The target is the UPF0127 protein H5T37_02485 from Methanobacteriales, and the chain used here may represent one domain of it.

Target sequence: MTILKVLNKTRNECLGNVKIADTFISRFKGLMFKKDIKEGLLLKMPEGRGRGGSSIHMFFMRISLDVIFLDAEKRVVDLATLKPWQVYIPNKPAKYIIELPQGSIADSGTRIGDIIEFYK

Starting sequence of the 66-residue minibinder: QEEDELLSPNATPEDYRQFFVDEGDEEALEFFEFLVAKAKKDPDATEEEKNEAYRMFVEEYLEDQQ

Structure prediction before any mutation:
């Protein structure tokens, strides 16, 4: 299980740790059924996905999540806080999607256009 | 054609299970059965929400195969 640290490079703010979801099953399952989380999730999207193919579902979620959508250059293109059972389509296609505990966006001051970095 | 019937409102969890059996995809079948088992125990989800989740899993599976 690979864990990465997530940094908002533009603001020099830590966003926490994430596990990688880069298979169909792992991306679909996400953080379903978890009542709290220590690590968030980094979803690595397949090539050729448009806005709809970058959508997020909160099926069977027990908690709300802060979600950060990134383009291929790891620039924030959309932000949302999602509640259980919501479906959300980002404003632009995303190559990476980061799911974090609710409050993470506000606590870091992350905004659209910021550059995100992942490292071990 | 079969995709249209599988994604219709009349499709059941049994239809989806059989689809994954026919596909021979053991991992997808196991995850689908896990979803159904967990959904049966979920006090907050409606039957409509559960069915939407099952259908979306199948729909996204089909897109992933392309």
């Amino acid at each position: 299980m690979t864990i990465l640290k997530v940094l908002n490079k533009t603001r020099n703010e830590c966003l926490g740790n994430v596990k990688i979801a880069d298979t169909f099953i792992s991306r679909f399952k996400g953080l379903m059924f978890k009542k709290d989380i220590k690590e968030g999730l980094l979803l690595k999207m397949p090539e050729g996905r448009g806005r709809g193919g970058s959508s997020i579902h909160m099926f069977f979620m027990r908690i709300s999540l802060d979600v950060i959508f990134l383009d291929a250059e790891k620039r924030v293109v959309d932000l949302a806080t999602l509640k259980p059972w919501q479906v959300y389509i980002p404003n632009k296609p995303a190559k990476y999607i980061i799911e974090l505990p609710q409050g993470s966006i506000a606590d870091s001051g992350t905004r659209i256009g910021d550059i995100i970095e992942f490292y071990k | 054609q079969e995709e249209d019937e599988l994604l219709s409102p009349n499709a059941t969890p049994e239809d989806y299970r059989q689809f994954f059996v026919d596909e021979g995809d053991e991992e997808a079948l196991e995850f689908f059965e896990f979803l159904v088992a967990k959904a049966k125990k979920d006090p907050d989800a409606t039957e409509e929400e559960k069915n939407e989740a099952y259908r979306m899993f199948v729909e996204e599976y089909l897109e992933d195969q392309q």

The site is a largely hydrophobic surface rich in aromatic rings. A target helix presents Phe24, Ile25 and Phe28 alongside the basic Arg27 and Lys29, while loops contribute Met32, Phe33, His57, Phe59, Phe60, Arg62 and Trp85. The starting binder covers this surface mainly with its third and fourth helices, and its Asp42 and Asp64 form salt bridges with target Arg62 and Arg27, respectively.

All structures and effects on binding described here are computed, and none has been measured. Each design carries one substitution and is compared with its parent, the best design up to that point.

## Design 1: F31M

With F31M, predicted affinity falls sharply. Phe31, in the binder's third helix, lies against target Ile25, Phe28 and Lys29, whereas methionine reaches only Ile25 and Lys29. Binder Leu35 picks up Phe28, but binder Glu60 loses target Phe24. A flexible chain probably covers this part of the target helix less well than a broad, rigid ring.

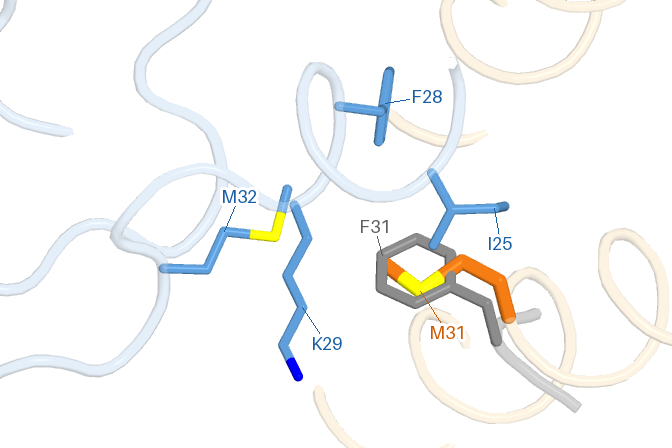
F31M is shown with the old side chain in gray, the new one in orange, and target Ile25, Phe28, Lys29 and Met32 in blue. Only one of the repeated predictions is pictured each time, with dashes for its possible hydrogen bonds; only those that persist from model to model count as bonds in the text.

## Design 2: M56Y

M56Y is predicted to be harmless but brings no gain, so methionine stays. In the binder's fourth helix, Met56 contacts target His57 and Phe59. Tyrosine keeps both and adds target Phe28, which shows that an extra contact need not improve a design.

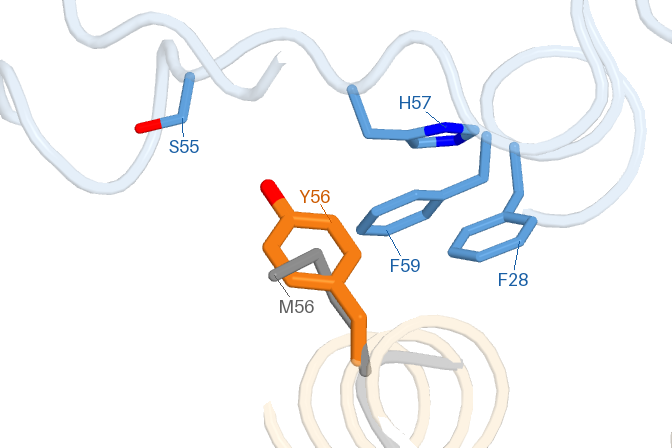
M56Y is shown with target Phe28, Ser55, His57 and Phe59.

## Design 3: A39L

The A39L design is a far poorer predicted binder. Ala39, in the binder's third helix, rests against target Phe60, and with leucine there the binder can no longer be placed reliably. A likely explanation is that the two surfaces approach closely enough to admit a methyl group but not a branched chain.

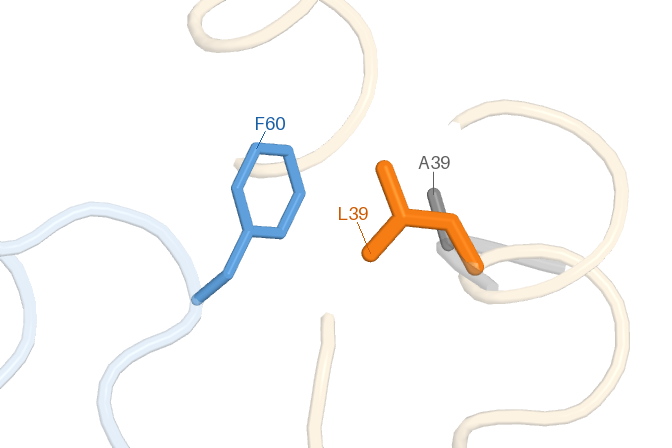
A39L is shown beside target Phe60.

## Design 4: F57E

F57E is predicted to be very harmful. Phe57, in the binder's fourth helix, meets target Phe24, Ile25 and Phe28, while the glutamate variant yields no dependable bound arrangement. Burying a carboxylate among these nonpolar side chains would strip it of water without offering a compensating partner.

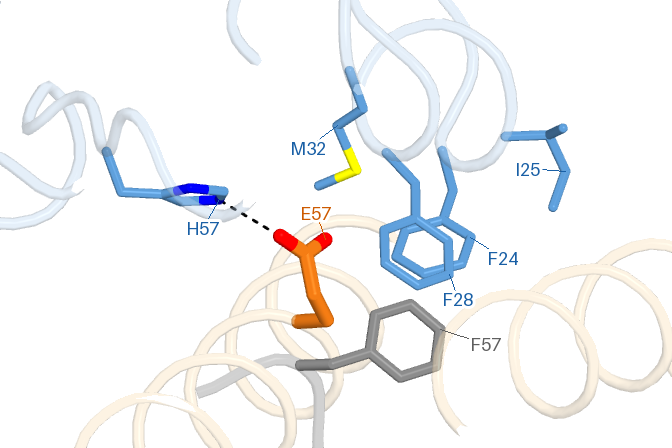
F57E is shown with target Phe24, Ile25, Phe28, Met32 and His57.

## Design 5: E27D

Predicted affinity is essentially unchanged by E27D, which is not kept. Glu27, in the binder's third helix, leans on target Ile25, and the shorter aspartate only grazes it. This contact seems to contribute little.

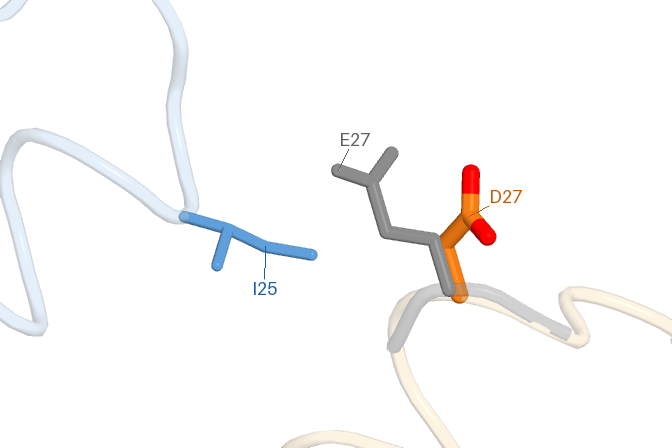
E27D is shown next to target Ile25.

## Design 6: F57Y

F57Y gives a better predicted binder, which becomes the parent. Tyrosine retains target Phe24 and Phe28 but gives up Ile25. Nearby, binder Leu35 replaces binder Phe31 against target Phe28, and binder Glu60 loses target Phe24. The ring preserves aromatic packing, and its hydroxyl may encourage a slightly different fit, although the contacts do not establish the source of the gain.

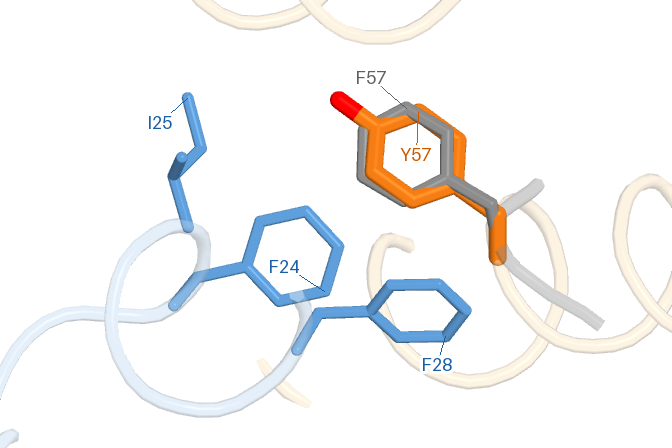
F57Y is shown with target Phe24, Ile25 and Phe28.

## Design 7: Y61L

Predicted affinity falls steeply with Y61L. At this fourth-helix position, both tyrosine and leucine touch target Phe24. The surrounding contacts revert, however: binder Phe31 takes target Phe28 back from binder Leu35, and binder Glu60 regains target Phe24. Hydrophobicity alone appears insufficient here, perhaps because Phe24 is better matched by another ring.

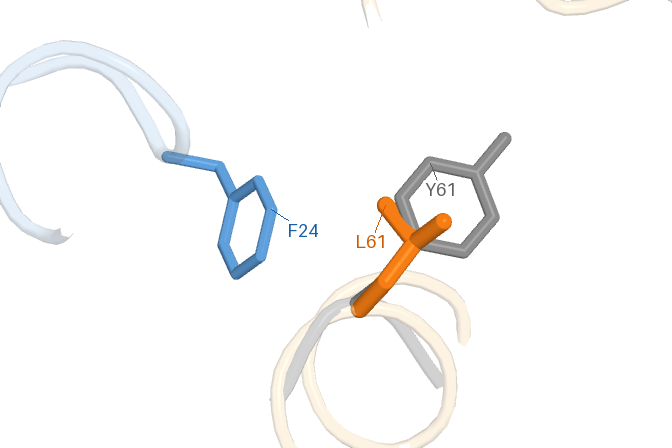
Y61L is shown beside target Phe24.

## Design 8: A53P

A53P makes a much poorer predicted binder. In the parent, Ala53 contacts target Phe59, and proline adds target Phe60 and Trp85. Binder Glu49 meanwhile loses Trp85, and binder Glu60 gains target Phe24. Proline lacks the amide hydrogen needed for helical hydrogen bonding, so strain in the fourth helix plausibly outweighs the added packing.

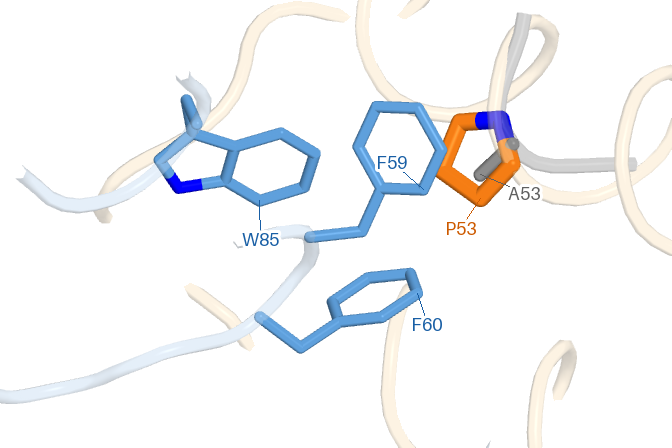
A53P is shown with target Phe59, Phe60 and Trp85.

## Design 9: Y57P

Y57P is predicted to be severely harmful. The parent's tyrosine lies against target Phe24 and Phe28, whereas the proline variant has no well-defined position on the target. The substitution removes a central ring and probably disturbs the helix as well, and the two effects cannot be separated.

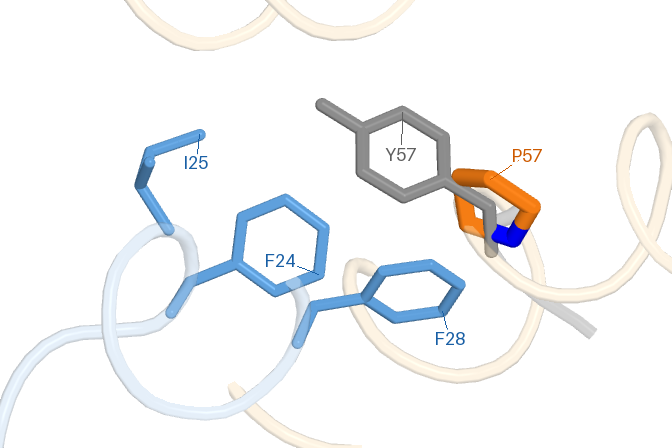
Y57P is shown with target Phe24, Ile25 and Phe28.

## Design 10: A45V

A45V leaves predicted affinity about level, and the parent is retained. In the loop between the binder's third and fourth helices, alanine and valine both contact target Trp85. There seems to be room for extra hydrophobic bulk but no reward for it.

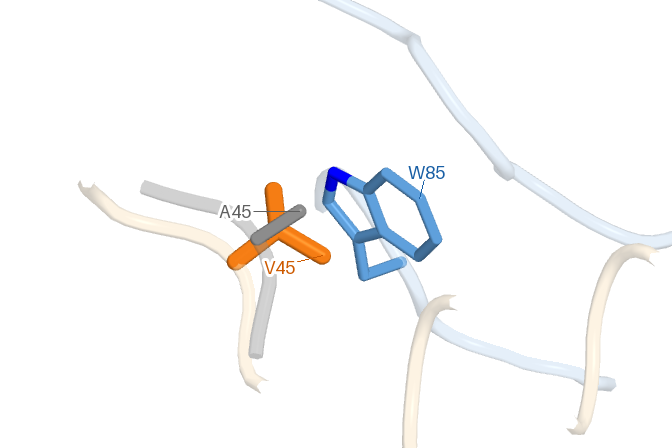
A45V is shown next to target Trp85.

## Design 11: M56L

M56L causes a large fall in predicted affinity. In the current parent, Met56 reaches target His57, Phe59 and Val87. Leucine keeps the first two and exchanges Val87 for target Phe28, while binder Asp42 gains target Phe60. Since tyrosine is tolerated here in the starting sequence, size alone is an unlikely cause, and leucine's shorter, forked shape may be the poorer fit.

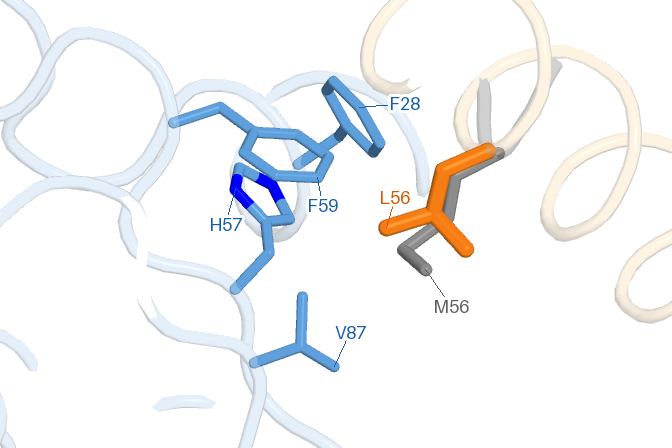
M56L is shown with target Phe28, His57, Phe59 and Val87.

## Design 12: Y57R

The Y57R design is a far poorer predicted binder. Tyrosine's packing against target Phe24 and Phe28 gives way to a complex too uncertain to interpret. Taken with the glutamate result, this suggests that the hydrophobic patch disfavors charge of either sign.

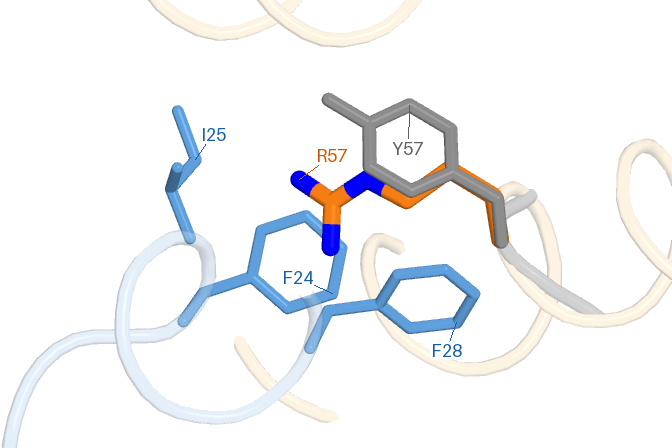
The Y57R variant is laid onto the parent's pose, with target Phe24, Ile25 and Phe28.

## Design 13: Y57N

Predicted affinity falls with Y57N, though less than with arginine or proline. Asparagine holds target Phe28 but loses Phe24, and binder Phe31 returns to Phe28. A small neutral amide can apparently be accommodated, yet it does not span the two target rings as an aromatic side chain does.

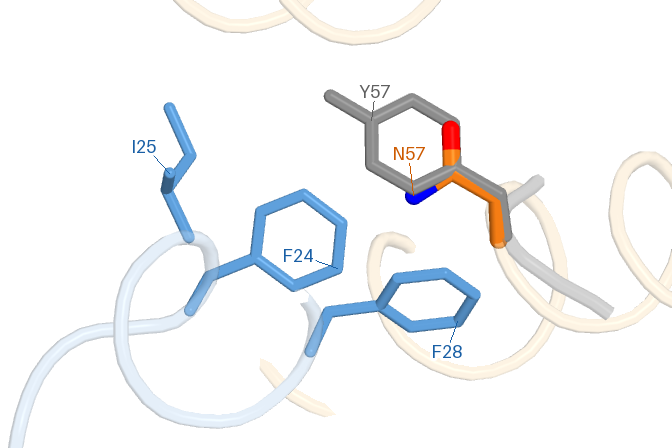
Y57N is shown with target Phe24, Ile25 and Phe28.

## Design 14: E63L

E63L is predicted to be helpful and joins F57Y in the parent. Glu63, in the binder's fourth helix, only brushes target Arg49, and leucine makes similarly faint contact with target Arg49 and Gly53. These contacts do not explain the gain. Leucine might stabilize the helix or ease repulsion among the binder's neighboring acidic residues.

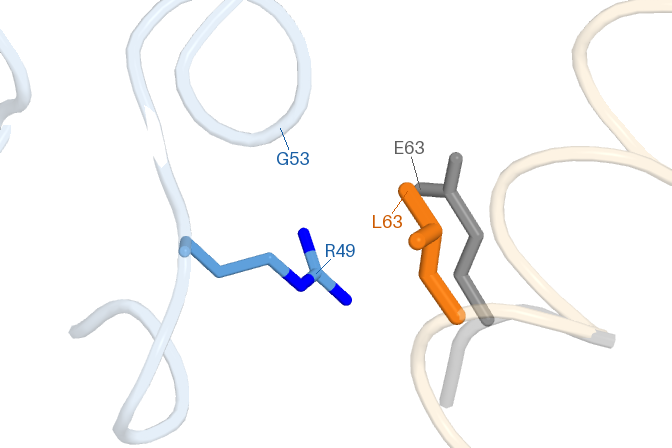
E63L is shown with target Arg49 and Gly53.

## Design 15: N51K

N51K is predicted to be neutral and is not carried forward. Neither asparagine nor lysine makes a persistent target contact from this position in the fourth helix, consistent with a side chain outside the interface.

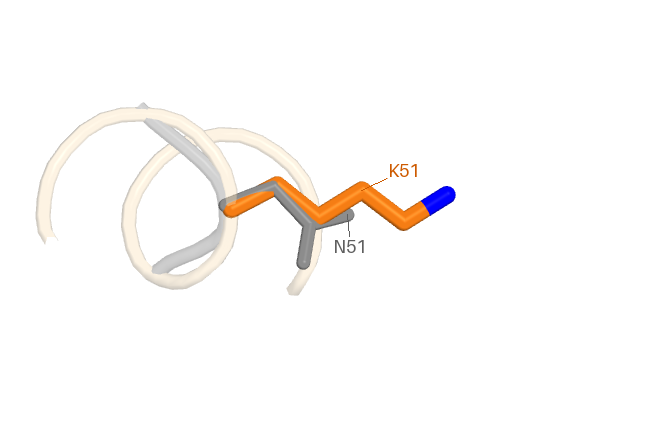
N51K is shown with no target residue close enough to be drawn.

## Design 16: A45G

Predicted affinity rises with A45G, and this design becomes the parent. Alanine sits against target Trp85, whereas glycine scarcely reaches it, so direct packing does not account for the improvement. Glycine permits backbone angles unfavorable to both alanine and valine, which may let the binder's loop settle more comfortably.

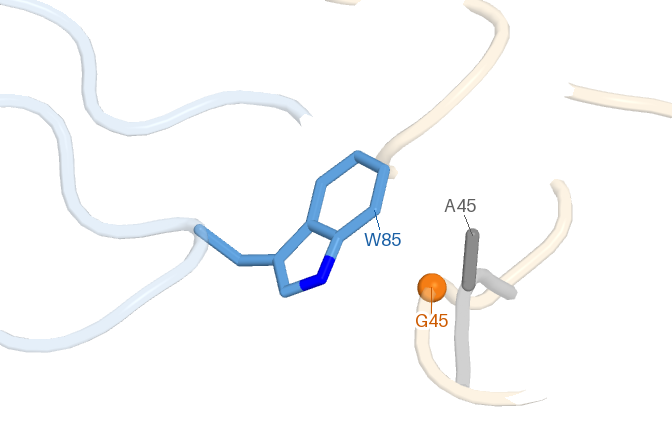
A45G is shown beside target Trp85.

## Design 17: E49Q

E49Q makes no appreciable difference to predicted affinity, so glutamate remains. Both side chains lie against target Trp85 from the binder's fourth helix. Their similar shape probably matters more to this contact than their charge.

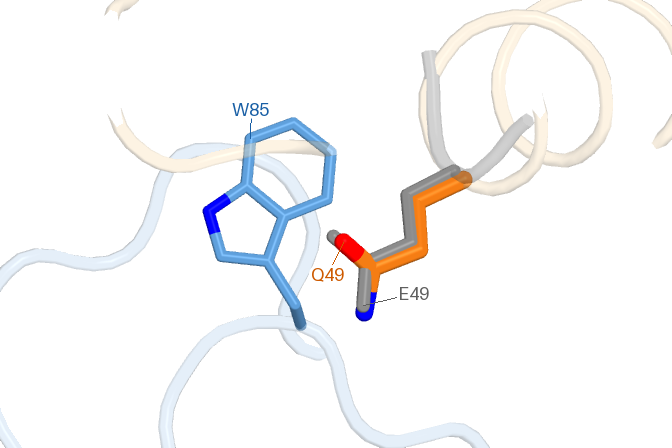
E49Q is shown next to target Trp85.

## Design 18: Y61W

Y61W is predicted to be harmless, without displacing the parent. Tryptophan maintains tyrosine's contact with target Phe24, while binder Tyr57 gains target Ile25 and binder Met56 loses the contact it has in this parent with target Phe28. Set against the leucine result, this supports a preference for an aromatic ring at binder position 61.

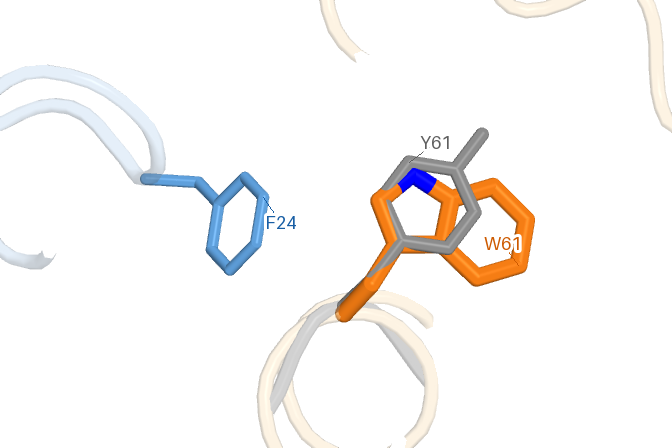
Y61W is shown beside target Phe24.

## Design 19: A53F

A53F produces a much poorer predicted binder. Where alanine touches only target Phe59, phenylalanine also reaches target Phe28 and Phe60. Binder Met56 loses Phe28, and binder Leu35 gains target Phe33. Although the ring suits its neighbors chemically, it probably crowds a closely fitted region and disturbs the existing packing.

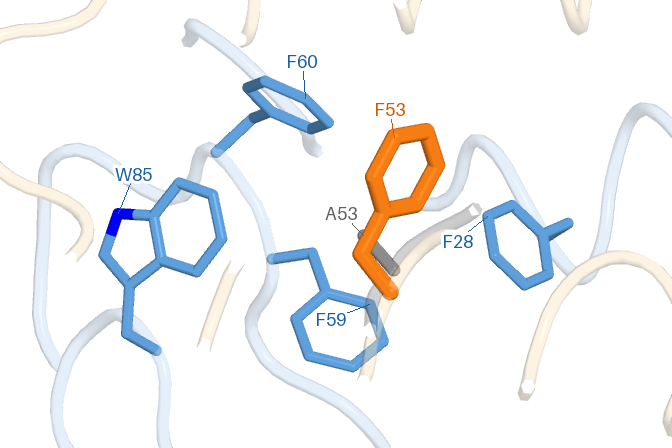
A53F is shown with target Phe28, Phe59, Phe60 and Trp85.

## The resulting binder and the preferences of the site

The best design combines F57Y, E63L and A45G. It is a far better predicted binder than the starting sequence, and its interface is modelled with confidence.

Final sequence: QEEDELLSPNATPEDYRQFFVDEGDEEALEFFEFLVAKAKKDPDGTEEEKNEAYRMYVEEYLLDQQ

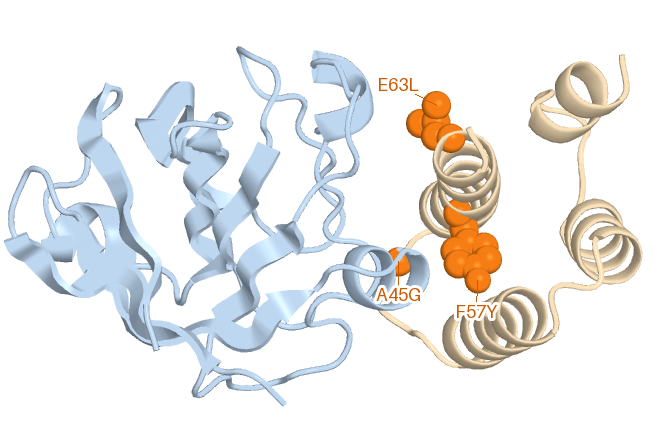
The final complex is shown with the target in pale blue, the binder in pale orange, and the side chains that differ from the start as orange spheres.

The predictions favor a binder that meets the target helix with aromatic rings. Binder position 31 prefers phenylalanine to methionine, position 57 does best with tyrosine against target Phe24 and Phe28, and position 61 accepts tyrosine or tryptophan against Phe24. Opposite target Phe59 and Phe60, alanine is favored at binder positions 39 and 53, with methionine or tyrosine at 56.

Around this core, the predictions favor glycine at binder position 45 and leucine at 63, possibly through effects on the binder itself, while positions 27, 49 and 51 tolerate the polar substitutions tried. The final model also places binder Leu35 against target Phe28, Met32 and Phe60, and binder Phe34 and Lys38 against target Phe33. Salt bridges join binder Asp42 to target Arg62, and binder Asp64 to target Arg27 and Arg49. None of these five binder residues is varied, so their importance is untested.

The changes to avoid, according to the predictions, are charged or small polar residues at binder position 57, proline at helical positions 53 and 57, bulky side chains at 39 and 53, and leucine at 56 or 61. On this hydrophobic site, a side chain of suitable shape appears to matter more than one that simply adds contacts.